Biochemist: The starting design is a nanobody against a GFA family protein from Pseudomonadota.

Target: MSYLQEGGCFCRNVRYKIKGEPVLQLFCFCSDCRMITGSDAWPGFMVRSSDFLCSLGIPKIYKKVSSEGRTVKQHFCKNCGSNLWGETEFGLISVGAGTLDNPDIFNPSNKVFTSGVPHWARVPENLESL

Starting binder: DVQLVESGGGLVNPGGSLRLSCAASGRTFRILVMGWFRQAPGKEREFVVAIIIANPKDDAVSLEGRFTISRDNAKNTVYLQINSLRPEDTAVYYCASETLVRNPKDDDQREKDYWGQGTLVTVSS

In silico complex, binder last:
């Protein structure tokens, strides 16, 4: 079975492959995503973990626990610092779309957590809020 | 708050099938993901399968060839079909959701996980 998409960190020490269609594509504007990225949003290209493979390298993991007790394992490159993907307890991988080799495949239809954004954020008006 | 109610557990023979139901009810909310977890005696709770409610095209998901999750959006309900049951499938099965809730006072949106109380599936040995 061939993988349809690939990506990785800036230094290329960590690489991944994705098969099949993403299950959801969105921008997340929550404060955790703002702090993790150093930007206004996480551009999430979400796939099932069964469709995702870390094909090269070993990312470092930061386990974040929300105030509501939800756990996300944020994977990043220990060498160059690129934030790569988050892994949820529901078997989902949210890939940072900027790390895709072909970033133009990212075609978001949704946005979340837009009520608390900083004043300088550029929230897309053409996306449906979840 | 959201309530998740599982049903459909029981005693079954090996090789049989069982369909579990999980109905969501409560205040205004947007369910993003619903899924099933299970906990066998003496083991940690483990993830079984999930369906992306926020994606209207994600109607049913089959994993391991024996577990299928499907949904009825009109009833805010998901189902878990378990086929070819084995004694090692004996566990308490929990429904869980990743849900967006909106605080009515300030319109602030939050993500919250909800869990059912579980339904016991026993496969005779």
């Amino acid at each position: 079975m061939s993988y349809l998409q690939e990506g990785g960190c800036f230094c290329r020490n960590v690489r991944y492959k994705i098969k099949g269609e993403p299950v959801l594509q969105l921008f997340c504007f929550c404060s955790d995503c703002r702090m993790i990225t150093g930007s206004d949003a996480w551009p999430g290209f979400m796939v099932r973990s069964s469709d995702f493979l870390c094909s090269l390298g070993i990312p470092k993991i930061y386990k974040k626990v929300s105030s509501e007790g939800r756990t996300v394992k944020q994977h990043f490159c220990k060498n160059c610092g690129s934030n790569l993907w988050g892994e949820t307890e529901f078997g989902l991988i949210s890939v940072g779309a900027g790390t895709l080799d072909n970033p133009d495949i990212f075609n978001p239809s949704n946005k979340v957590f837009t009520s608390g954004v900083p004043h300088w954020a550029r929230v897309p008006e053409n996306l449906e809020s979840l | 708050d959201v309530q998740l109610v599982e049903s459909g557990g029981g005693l079954v023979n090996p090789g049989g099938s069982l369909r579990l139901s999980c109905a969501a009810s409560g205040r205004t909310f947007r369910i993003l993901v619903m899924g099933w977890f299970r906990q066998a005696p003496g083991k940690e709770r483990e993830f079984v399968v999930a369906i992306i409610i926020a994606n209207p095209k994600d109607d049913a998901v089959s994993l391991e060839g024996r577990f299928t999750i499907s949904r009825d959006n009109a009833k805010n309900t998901v189902y878990l079909q378990i086929n070819s049951l084995r004694p090692e499938d004996t566990a308490v099965y929990y429904c869980a959701s990743e849900t967006l809730v909106r605080n009515p006072k300030d319109d602030d949106q939050r993500e919250k996980d909800y869990w059912g109380q579980g339904t016991l599936v026993t496969v005779s040995s």

How does it sit?

Structural biologist: Every structure here is a computed model, and every binding outcome is predicted from those models, not measured. Numbering is sequential along each chain.

The binder's Val33, Phe37, Phe47, Ala50 and Ala96 surround target Phe90. CDR2 meets target Val23, Leu24, Arg48 and Leu92, while CDR3 reaches target Arg70, Phe113 and Leu130.

Biochemist: The first round edits the binder with Ile52Glu, Glu98Tyr and Gln109Phe. Ile52 touches target Val23 and Leu92, Glu98 pairs with target Arg70, and Gln109 hydrogen-bonds to the backbone of target Phe113 and Leu130. Do these edits impair binding?

Structural biologist: Yes, predicted binding is severely impaired. The binder shifts, with Glu52 pairing with target Arg48, Tyr98 lying against target Phe90 and its neighbours, and Phe109 meeting target Ser129. The lost salt bridge and hydrogen bonds may outweigh these gains.

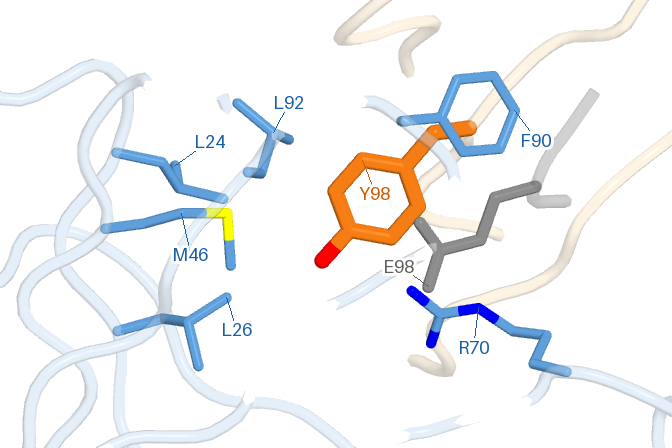
Glu98Tyr near target Leu24, Met46, Arg70, Phe90 and Leu92, with the old side chain gray, the new orange and target residues blue. Each close-up shows one of several predicted models, with close polar atoms joined by dashes; the description keeps to bonds found in a majority of the models.

Biochemist: Returning to the start, take Ile52Val, beside target Val23 and Leu92, and Asp108Arg, where aspartate hydrogen-bonds to target Ser115. Is the target held more firmly?

Structural biologist: Yes, more firmly in the prediction. Both edits carry forward, and this best design so far becomes the base for editing. Val52 keeps its contacts and adds target Leu24, while Arg108 has no consistent partner. The smaller valine may fit this hydrophobic patch better, though either edit could be responsible.

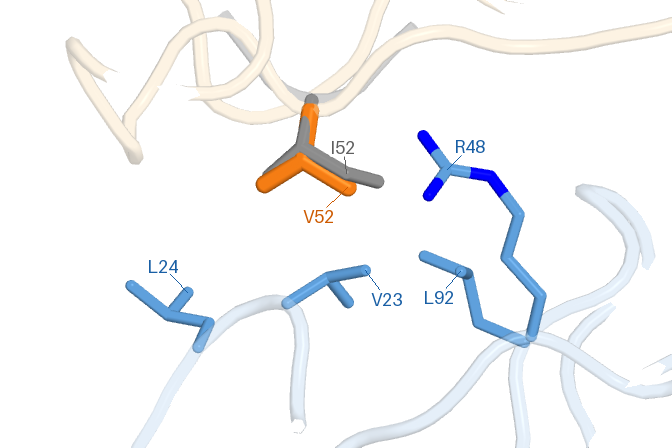
Ile52Val beside target Val23, Leu24, Arg48 and Leu92.

Biochemist: Binder Gly35 and Ser97 graze target Phe90, and binder Asp113 now forms a salt bridge with target Arg70. With Gly35Asp, Ser97Tyr and Asp113Tyr, should we expect improvement?

Structural biologist: No, expect a steep decline. No reliable pose emerges, so crowding around target Phe90 is only a guess.

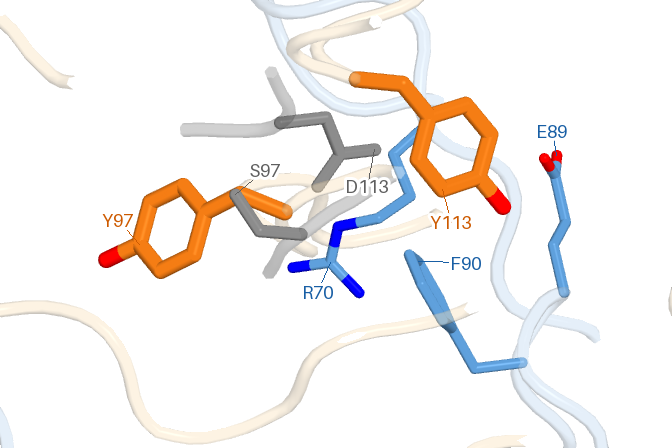
Asp113Tyr and Ser97Tyr laid onto the earlier pose, with target Arg70, Glu89 and Phe90.

Biochemist: Ala50Lys, Ser97Arg and Asp113Trp change two small neighbours of target Phe90 and that same partner of target Arg70. Do they affect binding at all?

Structural biologist: Yes, they greatly weaken predicted binding. The binder's placement is uncertain, but long, charged side chains plausibly suit the space around that aromatic ring poorly.

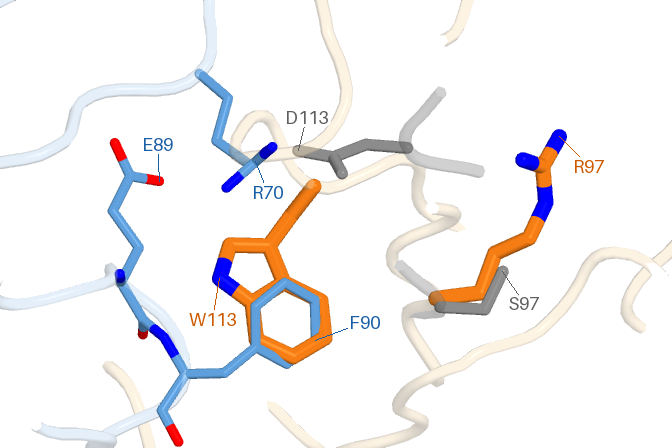
Asp113Trp and Ser97Arg laid onto the earlier pose, with target Arg70, Glu89 and Phe90.

Biochemist: Binder Asn55 hydrogen-bonds to the backbone of target Val23, and binder Ala96 rests against target Phe90. Is this a worse binder after Asn55Leu and Ala96Phe?

Structural biologist: Yes, it is predicted to bind far worse, with no dependable pose. Leucine's side chain cannot make that hydrogen bond, and phenylalanine may overfill alanine's space.

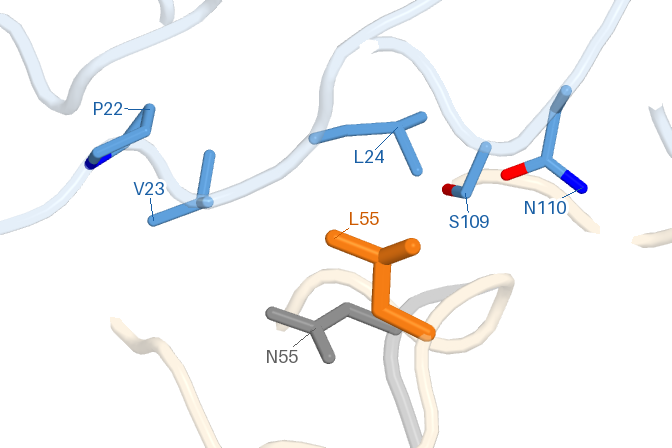
Asn55Leu laid onto the earlier pose, near target Pro22, Val23 and Leu24.

Biochemist: Consider Leu32Pro, Glu98Ser and Glu111Ser. The leucine touches target Leu130, and both glutamates pair with target Arg70. Better or worse than the best design so far?

Structural biologist: Much worse, by prediction. Pro32 still touches target Leu130, but the pose shifts and both salt bridges disappear. Serine is probably too short, as well as uncharged, to hold the arginine.

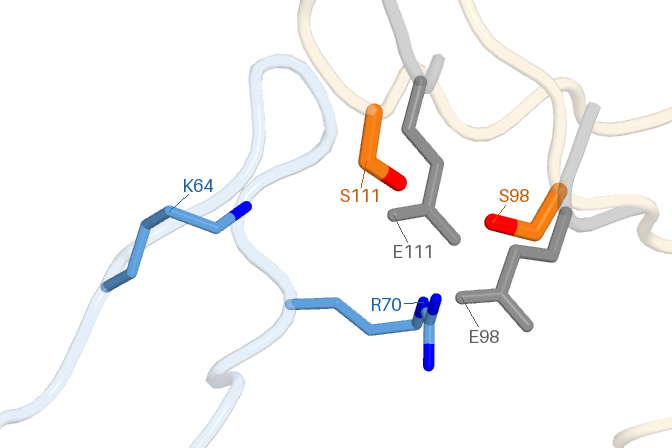
Glu111Ser and Glu98Ser near target Lys64 and Arg70, with the old binder laid onto the new pose.

Biochemist: Do Asn55Leu, Ala96Leu and Ser97Thr impair binding? The asparagine bonds to target Val23, while alanine and serine border target Phe90.

Structural biologist: Yes, modelled binding suffers badly. Without a trustworthy pose, contacts cannot explain it, though a missing hydrogen bond and extra bulk beside the ring are again candidates.

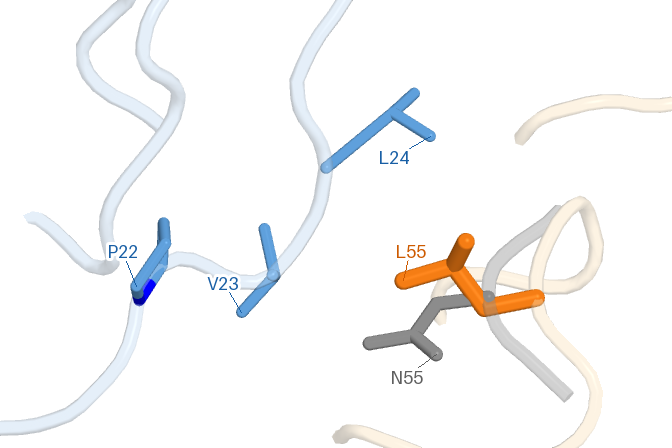
Asn55Leu with target Pro22, Val23 and Leu24.

Biochemist: Binder Asp58 pairs with target Arg48, Leu100 contacts target Phe113 and Leu130, and Arg102 brushes the latter. I'm curious whether Asp58Asn, Leu100Met and Arg102Gln leave the target bound more firmly.

Structural biologist: No, far less firmly in the model. Met100 adds target Val112, but neither Asn58 nor Gln102 finds a stable partner. Asparagine keeps aspartate's shape without its charge, so the missing salt bridge is a reasonable suspect.

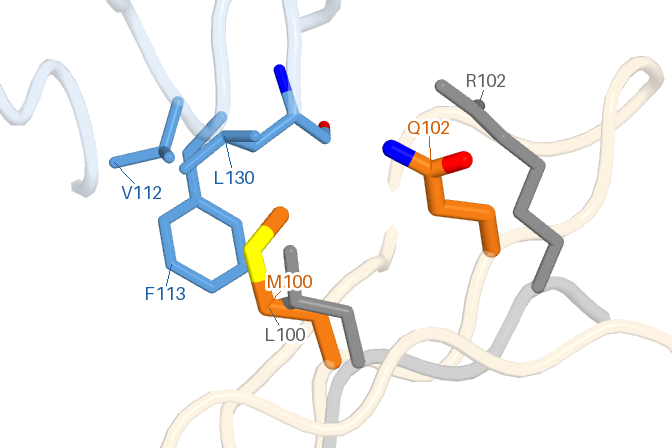
Leu100Met and Arg102Gln near target Val112, Phe113 and Leu130.

Biochemist: Asn55Phe and Gln109Val replace side chains that hydrogen-bond to the target's backbone, and Glu111Trp replaces a partner of target Arg70. Should we expect the binder to improve?

Structural biologist: No, expect a large decline. Trp111 lies against target Arg70 and Phe113, but Phe55 and Val109 make only glancing contact. The aromatic packing apparently cannot repay the lost polar bonds.

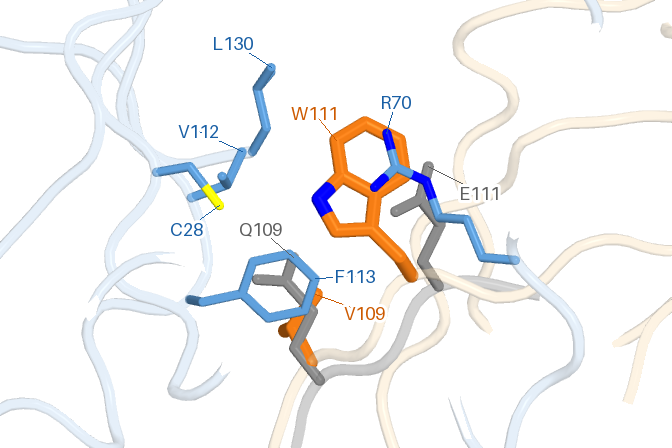
Glu111Trp and Gln109Val near target Arg70, Val112, Phe113 and Leu130.

Biochemist: Val52Ile and Arg108Asp restore starting residues, alongside Lys112Tyr. Val52 touches target Val23, Leu24 and Leu92, Arg108 has no regular partner, and Lys112 skims target Glu68. Does this do anything to binding?

Structural biologist: Yes, computed binding weakens sharply, and the pose is unresolved. Undoing the earlier gain probably contributes, but the tyrosine's share cannot be separated.

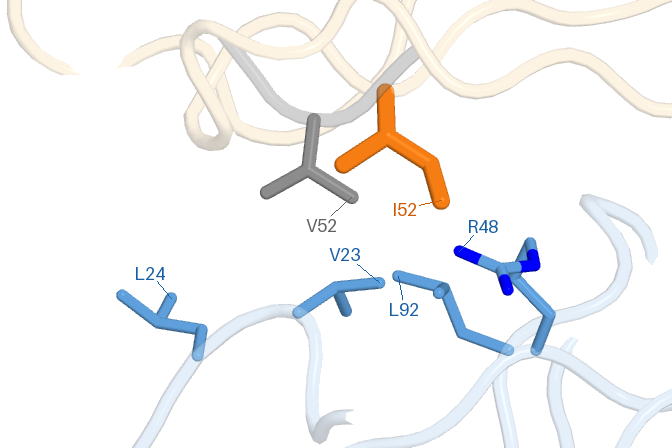
Val52Ile with target Val23, Leu24, Arg48 and Leu92.

Biochemist: Binder Arg30 pairs with target Glu128, Asn55 bonds to target Val23, and Ala96 meets target Phe90. Is the binder worse after Arg30Gly, Asn55Ser and Ala96Asn?

Structural biologist: Yes, far worse in the prediction, with no convincing placement. Serine may fall short of the target's backbone, and asparagine may be too large or polar beside the ring.

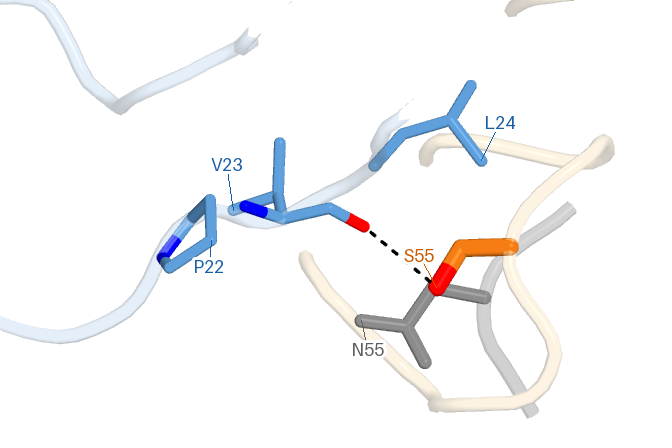
Asn55Ser near target Pro22, Val23 and Leu24.

Biochemist: Binder Ala50 presses on target Phe90, which Ser97 only grazes. Tell me whether Ala50Glu and Ser97Glu leave binding better or worse.

Structural biologist: Much worse, as modelled. Glu50 pairs with target Arg48 and Glu97 makes a backbone hydrogen bond with target Arg70, yet the binder moves and its Glu98 loses that arginine's salt bridge. Accommodating the glutamates seems to disturb the existing fit.

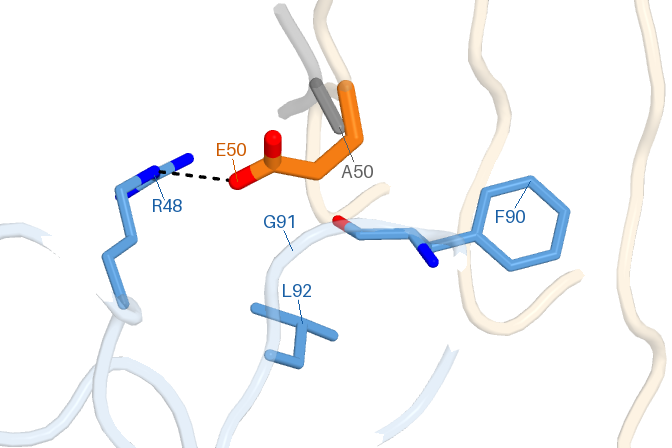
Ala50Glu among target Arg48, Phe90, Gly91 and Leu92.

Biochemist: Asp58Phe changes the partner of target Arg48, and Ser97Asp the serine beside target Phe90. Do they impair binding?

Structural biologist: Yes, the predicted loss is large. The binder adopts a different pose, with Phe58 on target Glu21 and Val23, and Asp97 scarcely reaching target Arg70 and Phe90. The original salt bridge may help orient CDR2.

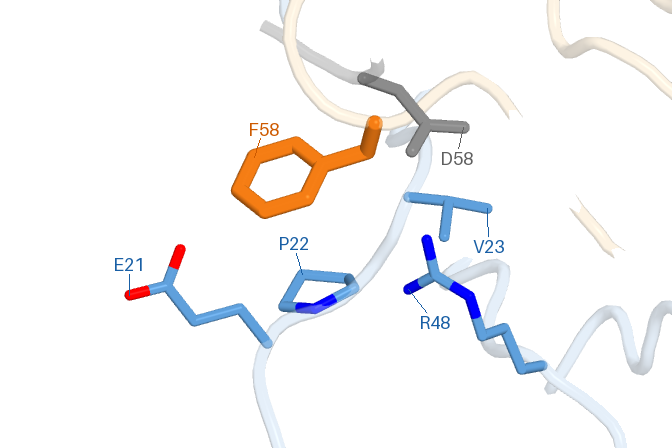
Asp58Phe near target Glu21, Pro22, Val23 and Arg48.

Biochemist: Binder Val33 contacts target Phe90 and Leu92, Asn55 holds target Val23, and Arg110 brushes target Glu68 and Phe113. Do Val33Leu, Asn55Leu and Arg110Ala give a firmer grip?

Structural biologist: No, the predicted grip is much looser. The pose shifts, Leu55 and Ala110 hardly reach the target, and both Leu33 and Val52 lose target Leu92. The longer side chain at 33 might push this patch apart, though the hydrogen bond at 55 is also gone.

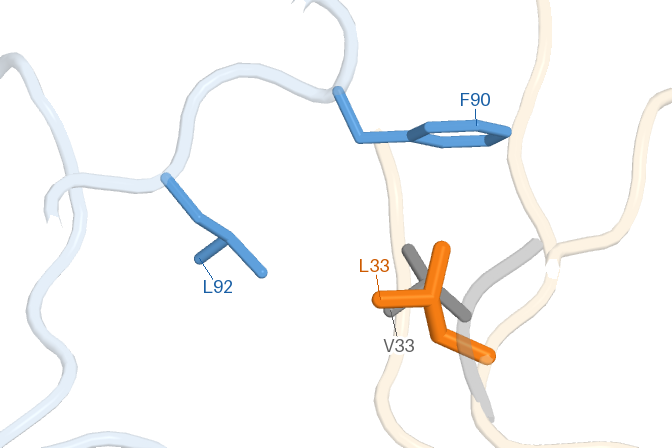
Val33Leu beside target Phe90 and Leu92.

Biochemist: Binder Ala50 meets target Phe90, Glu98 pairs with target Arg70, and Leu100 touches target Phe113 and Leu130. If we introduce Ala50Phe, Glu98Gln and Leu100His, should we expect improvement?

Structural biologist: No, expect a major decline. Phe50 spreads onto target Arg48, Gly91 and Leu92, and His100 adds target Val112, but Gln98 has no salt bridge and the binder is displaced. Extra contact probably counts for little when it disrupts the surrounding packing.

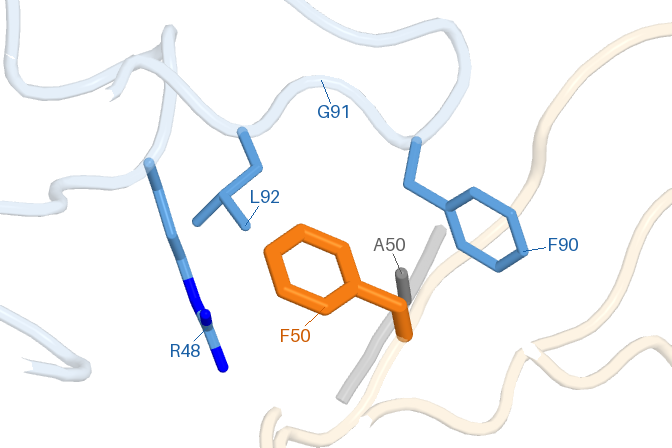
Ala50Phe among target Arg48, Phe90, Gly91 and Leu92.

Biochemist: Binder Met34 lightly touches target Phe90, and Asp113 pairs with target Arg70. Do Met34Gln and Asp113Asn do anything to binding?

Structural biologist: Not really; the prediction is about level, so neither is kept. Gln34 remains marginal, while Asn113 stays against target Arg70 and hydrogen-bonds to target Glu89. That bond may offset the lost salt bridge, suggesting the charge here is dispensable.

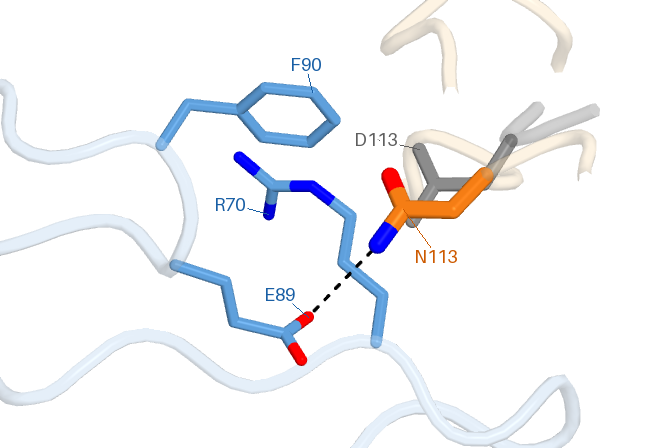
Asp113Asn with target Arg70, Glu89 and Phe90.

Biochemist: Arg30Ser, Asp58Asn and Glu111Gly change the partners of target Glu128, Arg48 and Arg70, respectively. Is this worse than the best design so far?

Structural biologist: Yes, it is computed to bind far worse. All three salt bridges vanish, although the Gly111 backbone bonds to target Arg70. The pose shifts and binder Gln109 loses its hydrogen bonds, so those charge pairs may together steady the loops.

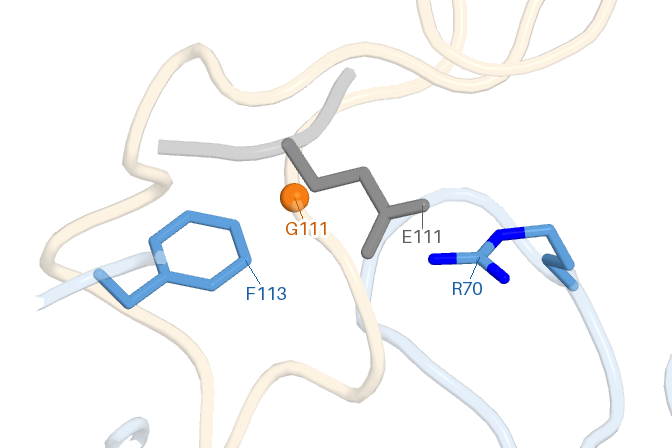
Glu111Gly near target Arg70 and Phe113.

Biochemist: Binder Leu100 lies against target Phe113 and Leu130, Gln109 bonds to their backbone, and binder Asp113 pairs with target Arg70. Do Leu100Ile, Gln109Glu and Asp113Val leave binding better or worse?

Structural biologist: Better, by prediction, and all three are kept. Ile100 retains both contacts, and Glu109 rests on target Phe113 with a backbone hydrogen bond to target Ser115. Binder Val113 touches target Gly69, Arg70 and Phe90 and bonds backbone to backbone with target Glu68. That closer fit may explain the gain, despite binder Arg30 losing its salt bridge, but no edit is isolated.

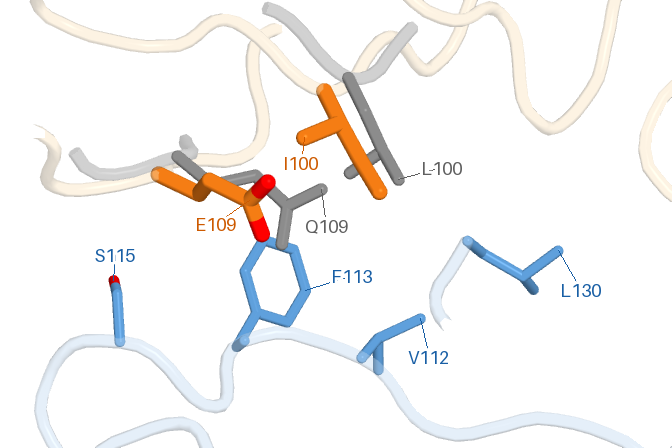
Gln109Glu and Leu100Ile near target Val112, Phe113, Ser115 and Leu130.

Biochemist: Which design is best overall?

Structural biologist: The one carrying Ile52Val, Leu100Ile, Asp108Arg, Gln109Glu and Asp113Val. It is predicted to bind far better than the start, with a confidently modelled interface.

Final binder: DVQLVESGGGLVNPGGSLRLSCAASGRTFRILVMGWFRQAPGKEREFVVAIVIANPKDDAVSLEGRFTISRDNAKNTVYLQINSLRPEDTAVYYCASETIVRNPKDDREREKVYWGQGTLVTVSS

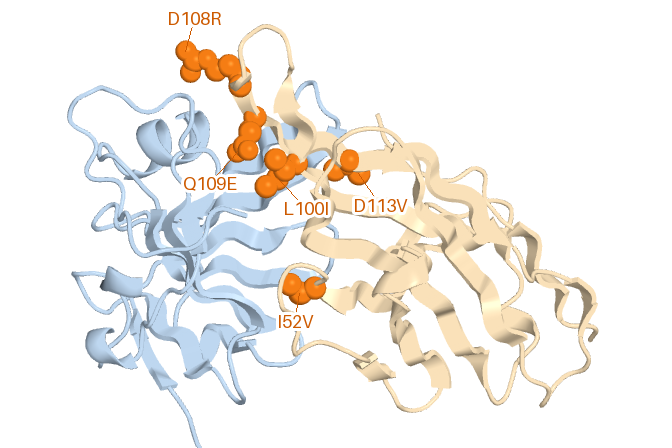
The final complex, with the target pale blue, the binder pale orange and side chains that differ from the start as orange spheres.

Biochemist: What does this target want from a binder?

Structural biologist: The predictions favor a snug hydrophobic cradle for target Phe90, built from binder Val33, Phe37 and Phe47, small alanines at 50 and 96, and Val113. They also favor branched hydrophobic residues nearby: Val52 against target Val23 and Leu92, and Ile100 against target Phe113 and Leu130.

Around that core, they favor binder Glu98 and Glu111 pairing with target Arg70, Asp58 pairing with target Arg48, Asn55 bonding to the backbone of target Val23, and a polar residue at 109 lying against target Phe113.

Designs that add bulk or charge at binder positions 50, 96 or 97, or remove those polar anchors, fare poorly in the models even when they gain contacts. Since every round combines edits, these preferences remain inferences about each position.